A binder for this DUF4351 domain-containing protein from a Poribacteria bacterium has two kinds of chemistry to satisfy at once. The site offers a strand whose backbone can accept a hydrogen-bonding partner, and beside it a set of helices rich in leucine and phenylalanine. All structures and binding effects described here came from computer prediction, not laboratory measurement.

Target sequence: MQHKYQVIRLADLDGESFLETASVGLLPFIFLMKPPKSMDTEEWLKKCVEKIEAAPVDTQTRGTLFLALSTLGNLVYDLTLLQKFISEEMMQEFPFIEHLIQKYSEQGSREMAIKNIQAVLTKRFPQSNVQNIEQSLESIEDLDRLTELHLTAIDTPSVEDFLQALNGSEV

Starting binder: MPDIVIKARRDENGELKVALSPEDEDVDPDQPETFPDPVLRKKLEPEIADRVIELISKDAKELVEKVQ

A model of the two together, with the target as the first chain:
Amino acid sequence: MQHKYQVIRLADLDGESFLETASVGLLPFIFLMKPPKSMDTEEWLKKCVEKIEAAPVDTQTRGTLFLALSTLGNLVYDLTLLQKFISEEMMQEFPFIEHLIQKYSEQGSREMAIKNIQAVLTKRFPQSNVQNIEQSLESIEDLDRLTELHLTAIDTPSVEDFLQALNGSEV
Amino acid sequence: MPDIVIKARRDENGELKVALSPEDEDVDPDQPETFPDPVLRKKLEPEIADRVIELISKDAKELVEKVQ
């Protein structure tokens, strides 16, 4: 027994089947499901976005569906992809979408910087425990600071000296 | 990128508990703060996060019942 719970992989579910039978509220999950064999990811996203735009729901519900699609989609995909398919009319009606796209782009850049720092430290210091540093790096919101730490990780003589640089920069 | 999964179980009262996360994250459906995961709360404004998390939680339960 590995776990006491069921695991459902969205990518294993037949998205086209759910799209035909499911409530509108499932559209954000349906996007993460397996697309029809005839569609690539961009075509699948476009179809899901078109379904949200055409749904017979009020403005508040449509906005929440776009928020959920954007939030869940960003776990797997570059959020700028969503910008291509949401119509200018919807972007004007839901200006938060553009702000979310910027926020998620910045978050993605920070996550990549953190992974790069950890990859450098792991390669340079394979006998050191560098996984605890990830939590400290995740507290840093300033991308320029993470870029500096990336360069420091390349040059640092030890993990201990890197930790001093990490903690000393908060002044 | 790891697959996105729904982890689901029924509690002692038969009530369905769900969590949504990347597969490689350790998420416990009995801990409400993990659903949706802390990554969503970092990415969203607080008022928006509450609306999205409520929608996602309800619809994730609906999806689990359809798959069962």
């Amino acid at each position: 027994m590995q776990h006491k719970y069921q695991v459902i992989r969205l990518a294993d579910l037949d998205g086209e089947s759910f799209l035909e039978t499911a409530s509108v509220g499932l559209l954000p999950f349906i996007f993460l499901m397996k697309p029809p064999k005839s569609m690539d990811t961009e075509e699948w996203l476009k179809k899901c976005v078109e379904k949200i735009e055409a749904a017979p729901v009020d403005t508040q519900t449509r906005g929440t569906l776009f928020l959920a699609l954007s939030t869940l989609g960003n776990l797997v995909y570059d959020l700028t992809l969503l910008q291509k398919f949401i119509s200018e009319e919807m972007m004007q009606e839901f200006p938060f979408i553009e702000h979310l796209i910027q926020k998620y782009s910045e978050q993605g850049s920070r996550e990549m910087a953190i992974k790069n720092i950890q990859a450098v430290l792991t390669k340079r210091f394979p006998q050191s425990n560098v996984q605890n540093i990830e939590q400290s790096l995740e507290s840093i919101e300033d991308l320029d600071r993470l870029t500096e730490l990336h360069l420091t990780a390349i040059d640092t003589p030890s993990v201990e000296d890197f930790l001093q640089a990490l903690n000393g920069s908060e002044v | 990128m790891p697959d996105i999964v729904i982890k689901a179980r029924r509690d002692e009262n038969g009530e369905l508990k769900v969590a949504l996360s990347p597969e490689d994250e350790d998420v416990d459906p009995d801990q409400p703060e993990t659903f949706p995961d802390p990554v969503l709360r970092k990415k969203l404004e607080p008022e928006i996060a509450d609306r999205v998390i409520e929608l996602i939680s309800k619809d994730a339960k609906e999806l689990v019942e359809k798959v069962q």

In the starting model, the binder's first strand paired with the target's backbone at Q6, I8 and L10, while its second helix lay across nonpolar target residues, including F29, L67 and L72. Swaps always refer to binder positions.

## Mutant 1: A8M, L55H, E62I, L63V

With A8M, L55H, E62I and L63V, predicted affinity was far lower. Binder L63 had nestled among target L13, F18, L26, F29 and M33, and L55 against target T64. The mutant could not be placed reliably, so the damage could not be traced to any one swap.

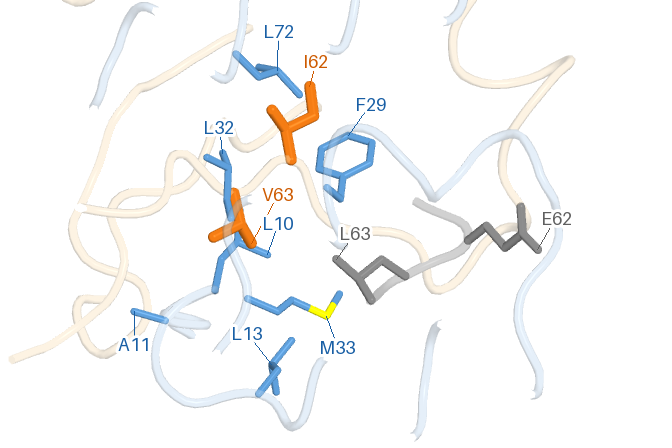
L63V and E62I laid onto the earlier pose near target L13, F29 and M33, with old side chains gray, new ones orange and target residues blue. In every panel, a dashed line is a polar contact in that particular model; only those that persist from model to model count as bonds in the text.

## Mutant 2: A8Y, K42L, A60K, E62H

Combining A8Y, K42L, A60K and E62H brought computed binding down. The binder adopted a different pose. Its Y8 lay against target Q6 and I8, but K60 lost alanine's contact with target F29, and H62 traded target S23 and L26 for L13. A charged lysine may have been a poor neighbour for the phenylalanine.

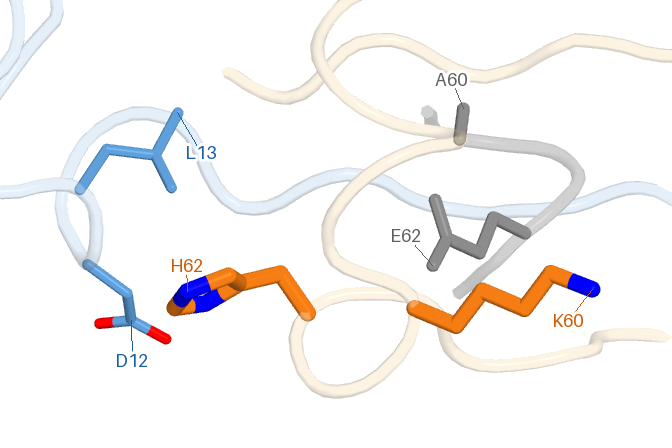
E62H and A60K near target D12 and L13, with the old binder laid onto the new pose.

## Mutant 3: I6T, A8F, L40K, L63V

The swaps I6T, A8F, L40K and L63V gave what was expected to be a much weaker binder. No dependable pose emerged. Binder I6 and L63 had both touched target F29, so shrinking them together may have stripped away nonpolar cover.

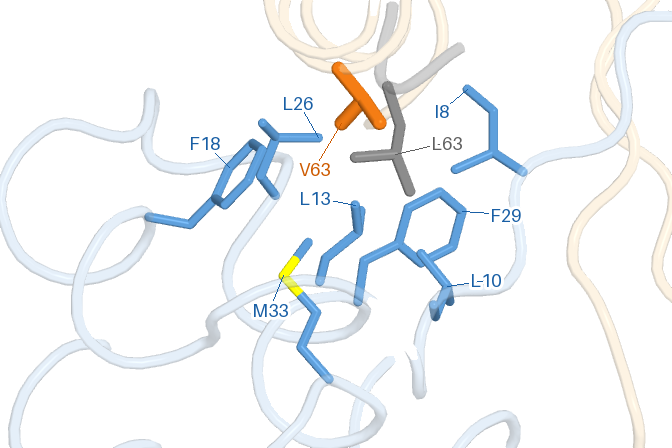
L63V beside target L13, F18, L26, F29 and M33.

## Mutant 4: E23D

E23D left predicted affinity about the same. The shorter acid in this binder loop still formed a salt bridge with target R9, suggesting that either length could serve. The swap was not kept.

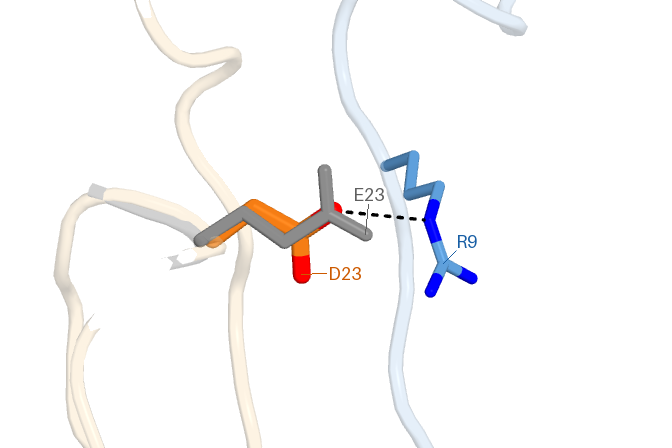
E23D beside target R9.

## Mutant 5: A8Y

With A8Y alone, predicted affinity increased. Alanine had offered only backbone hydrogen bonding to target Q6. Tyrosine preserved that, added a further hydrogen bond to Q6, and rested against Q6 and I8. Its broad ring probably covered strand surface that a methyl group could not reach.

This became the best design so far. It also showed that a useful swap had been hidden among the others in mutant 2.

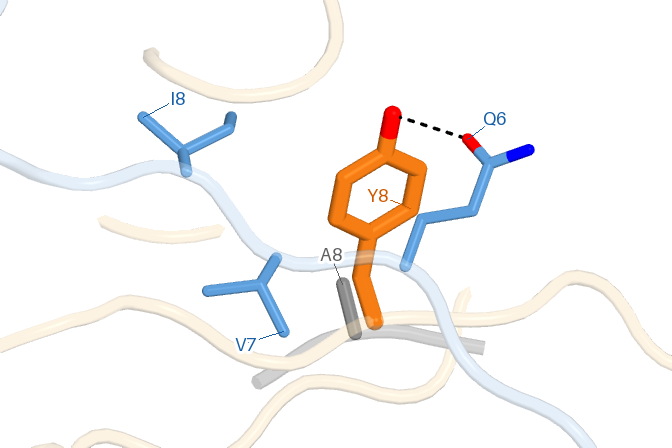
A8Y beside target Q6, V7 and I8.

## Mutant 6: E23D, I48G, E62D, L63G

Computed binding fell sharply with E23D, I48G, E62D and L63G. The pose shifted, and although D23 held its salt bridge, the other swapped residues lost their hold on the target. Glycine has no side chain to offer target L67 or the patch around F29, and it tends to loosen helices.

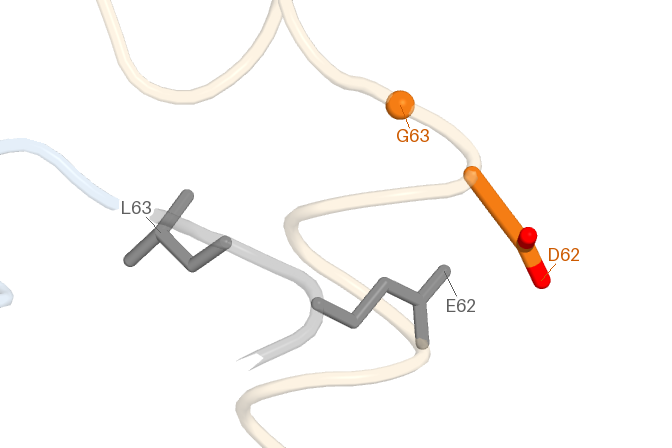
L63G and E62D, with the old binder laid onto the new pose and no target residue close enough to draw.

## Mutant 7: K7T

K7T made no real difference to computed binding. Threonine touched target Y5 as lysine had, so the positive charge on this strand position seemed dispensable. K7 stayed.

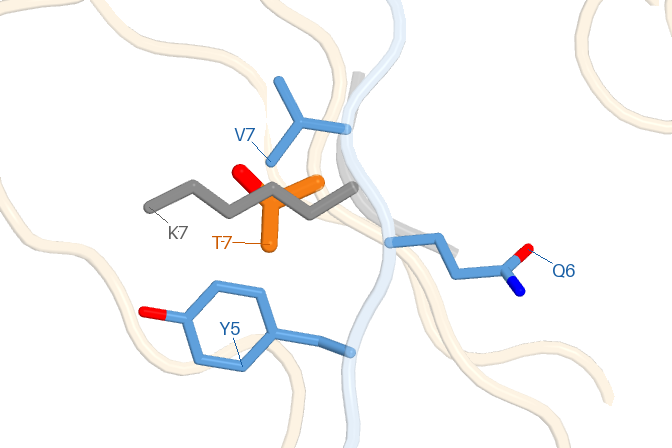
K7T beside target Y5, Q6 and V7.

## Mutant 8: M1L, L20A, E62Q, L63K

For M1L, L20A, E62Q and L63K, predicted affinity was much lower. The binder sat differently, with its first residue moving from target V76 to Y77, and neither Q62 nor K63 in lasting contact. Burying lysine's charge in the oily patch that L63 had occupied would probably be costly.

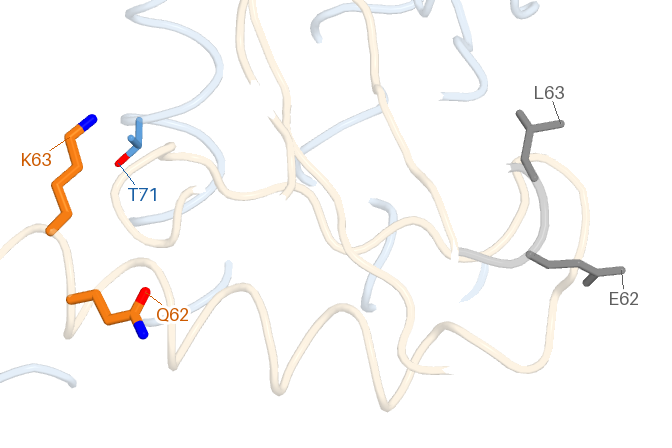
L63K and E62Q near target T71, with the old binder laid onto the new pose.

## Mutant 9: I56L

After I56L, predicted affinity was essentially unchanged. Isoleucine had touched target L72, and leucine also reached F29 and A68, but binder I6 lost its own contact with F29. The packing may simply have been redistributed, and the swap was dropped.

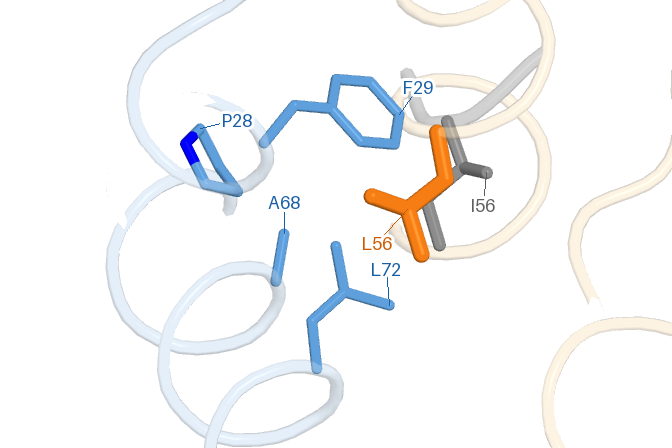
I56L among target P28, F29, A68 and L72.

## Mutant 10: K43A, I56R, E62M, L63V

Together, K43A, I56R, E62M and L63V produced a large decrease in predicted affinity. As the pose shifted, binder position 43 lost its hydrogen bond involving target K103, R56 left target L72, and V63 lost leucine's whole patch. Both a charge at 56 and a shorter side chain at 63 seemed ill suited to their nonpolar surroundings.

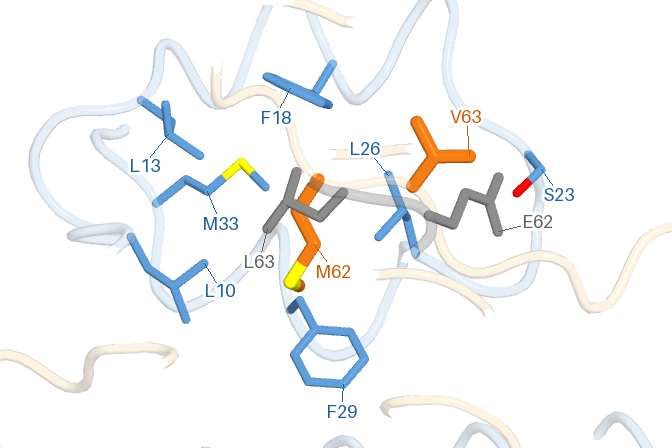
L63V and E62M near target L13, F18, L26 and F29.

## Mutant 11: D30T

Computed binding held roughly steady with D30T. The loop aspartate had only grazed target H3, and threonine made no persistent contact. Binder I4 lost its backbone pairing with target L10, so the contacts did not readily explain the neutral result. D30 was retained.

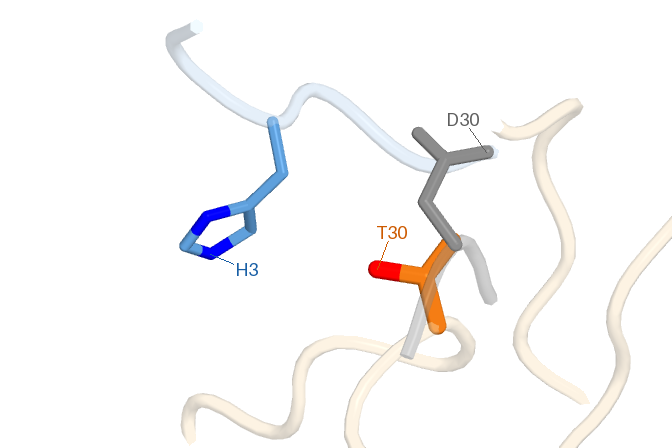
D30T near target H3.

## Mutant 12: M1Y, L44R, V52K, E62L

The mutant carrying M1Y, L44R, V52K and E62L was expected to be a weaker binder. Its Y1 still met target V76, but R44 left target L100, K52 kept target L67 while losing A68, and L62 made no stable contact. Placing charges where small or medium nonpolar residues had sat may have been the problem.

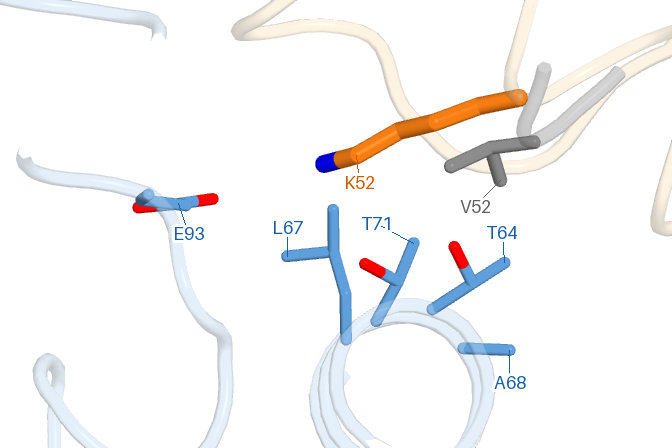
V52K near target T64, L67, A68 and T71.

## Mutant 13: I6R, K7T, R9Y, A60L

Predicted affinity decreased with I6R, K7T, R9Y and A60L. The pose moved, and binder position 6 lost both its backbone pairing with target I8 and its contact with F29. Binder Y9 and L60 still reached target Y5 and F29, respectively. Arginine in place of a strand-favoring isoleucine was a plausible cause, though it was not tested alone.

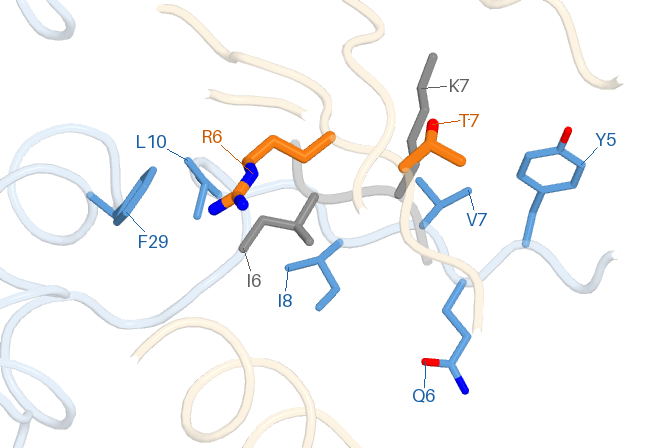
I6R and K7T near target Y5, V7, I8 and F29, with the old binder laid onto the new pose.

## Mutant 14: V64N

V64N sent computed binding far down. Valine, late in the binder's second helix, had rested against target I8, and with asparagine there was no trustworthy pose. A polar amide probably fitted badly beside that isoleucine, and asparagine is also a poor helix former. Here the loss belonged to a single swap.

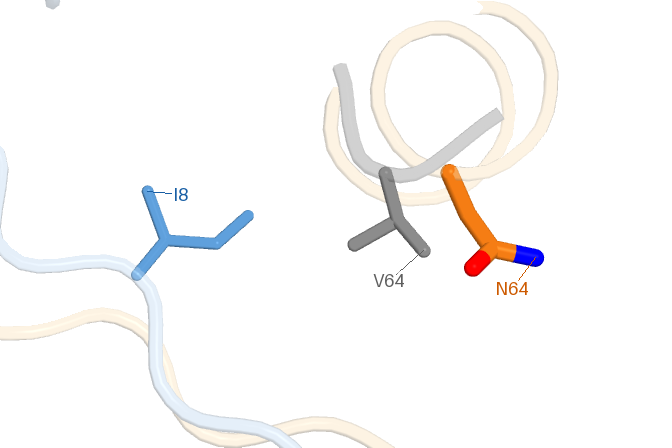
V64N beside target I8.

## Mutant 15: P38K, V39E, I48L, D59Q

With P38K, V39E, I48L and D59Q, predicted affinity was higher. Binder L48 reached target F96, where isoleucine had touched L67. Q59 stayed against target G25 and F29 and formed a hydrogen bond to the backbone of L26, something its amide can donate and a charged aspartate cannot.

Positions 38 and 39 had no regular target contact before or after, so any effect was presumably indirect, perhaps through the binder's first helix. Binder E62 lost its contacts with target S23 and L26 despite the overall gain. No swap could be credited individually, and all four joined A8Y in the best design so far.

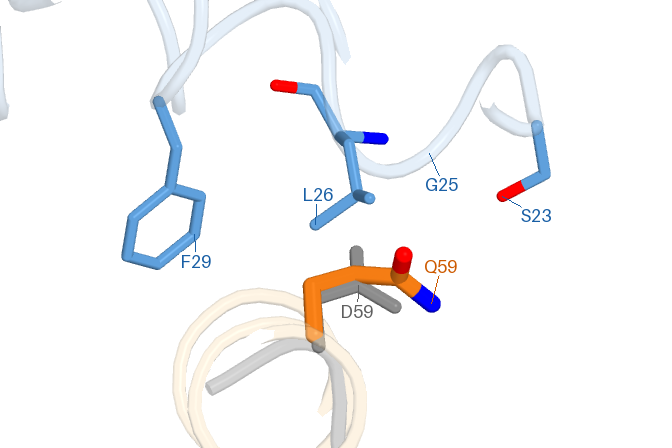
D59Q beside target S23, G25, L26 and F29.

## Mutant 16: L55F

L55F had little effect on predicted affinity. The ring added target G25 and A68 to leucine's contacts with T64 and L65, but binder Q59 lost its hydrogen bond to target L26. The changes may have offset each other, and leucine stayed.

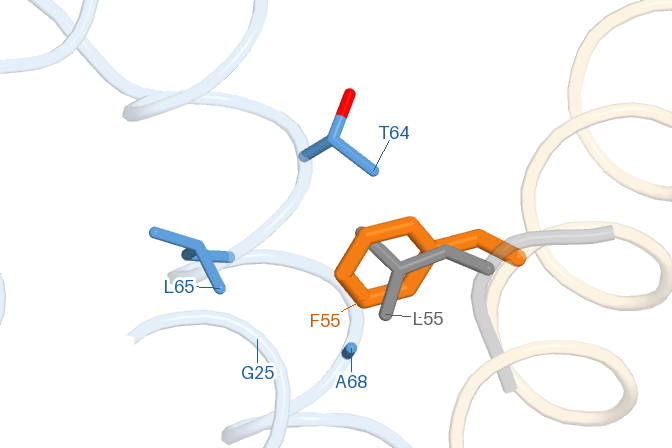
L55F among target G25, T64, L65 and A68.

## Mutant 17: V5G, Y8H, L40E, L44F

Predicted affinity dropped steeply with V5G, Y8H, L40E and L44F. Glycine only brushed target V7, I8 and R9, where valine had been snug. Histidine kept the backbone pairing with target Q6 but lost tyrosine's extra hydrogen bond. Binder E40 left target T71, and F44 moved there from L100. Weakening the paired strand probably contributed.

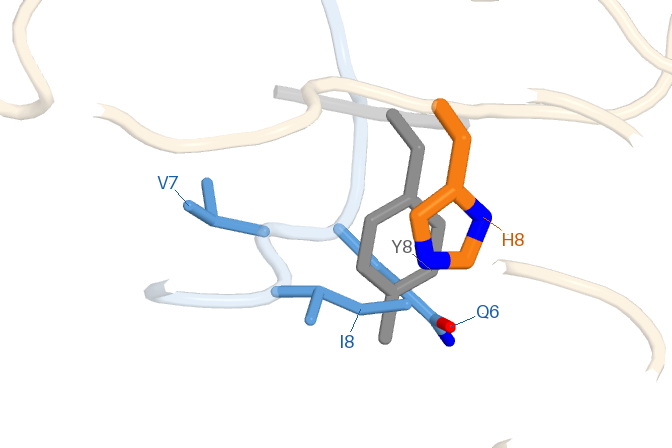
Y8H beside target Q6, V7 and I8.

## Mutant 18: D28S

D28S left computed binding much as it was. Both side chains merely skimmed target Y5 from a binder loop, which suggested that little depended on this position. The swap was not adopted.

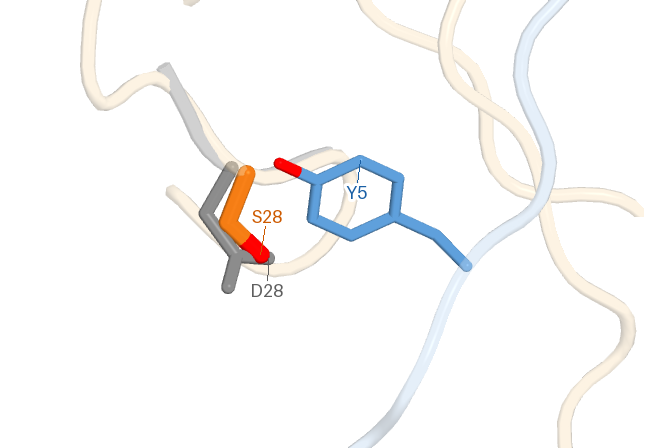
D28S near target Y5.

## The resulting design

The best overall was mutant 15, carrying A8Y, P38K, V39E, I48L and D59Q. Its predicted affinity was far higher than that of the start, and its interface was modelled with confidence.

Final binder: MPDIVIKYRRDENGELKVALSPEDEDVDPDQPETFPDKELRKKLEPELADRVIELISKQAKELVEKVQ

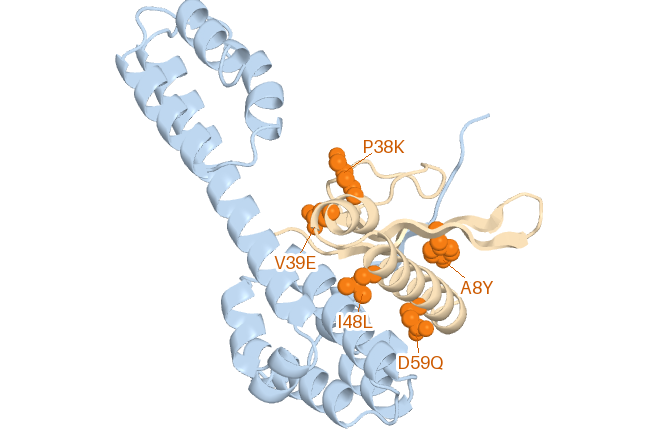
The whole final complex, with the target pale blue, the binder pale orange and side chains that differ from the start as orange spheres.

## What this target wants

The predictions favored a binder strand paired with target Q6, I8 and L10, with branched nonpolar side chains at binder positions 4 to 6. Tyrosine at 8, adding packing and a hydrogen bond, was the only gain isolated to one swap. Either acid at 23 could pair with target R9.

On the second helix, the predictions favored nonpolar residues at 48, 52, 55, 56, 63 and 64, with some freedom of shape at 55 and 56. Valine at 64 had the most direct support. Every mutant that replaced L63 was expected to bind far more weakly, though other swaps always came with it. Leucine at 48 and glutamine at 59 were favored as part of a group.

The changes to avoid, by these predictions, were asparagine at 64 and, less certainly, charges or glycines at the nonpolar contacts. Trimming peripheral side chains at 7, 28 and 30 brought no computed benefit.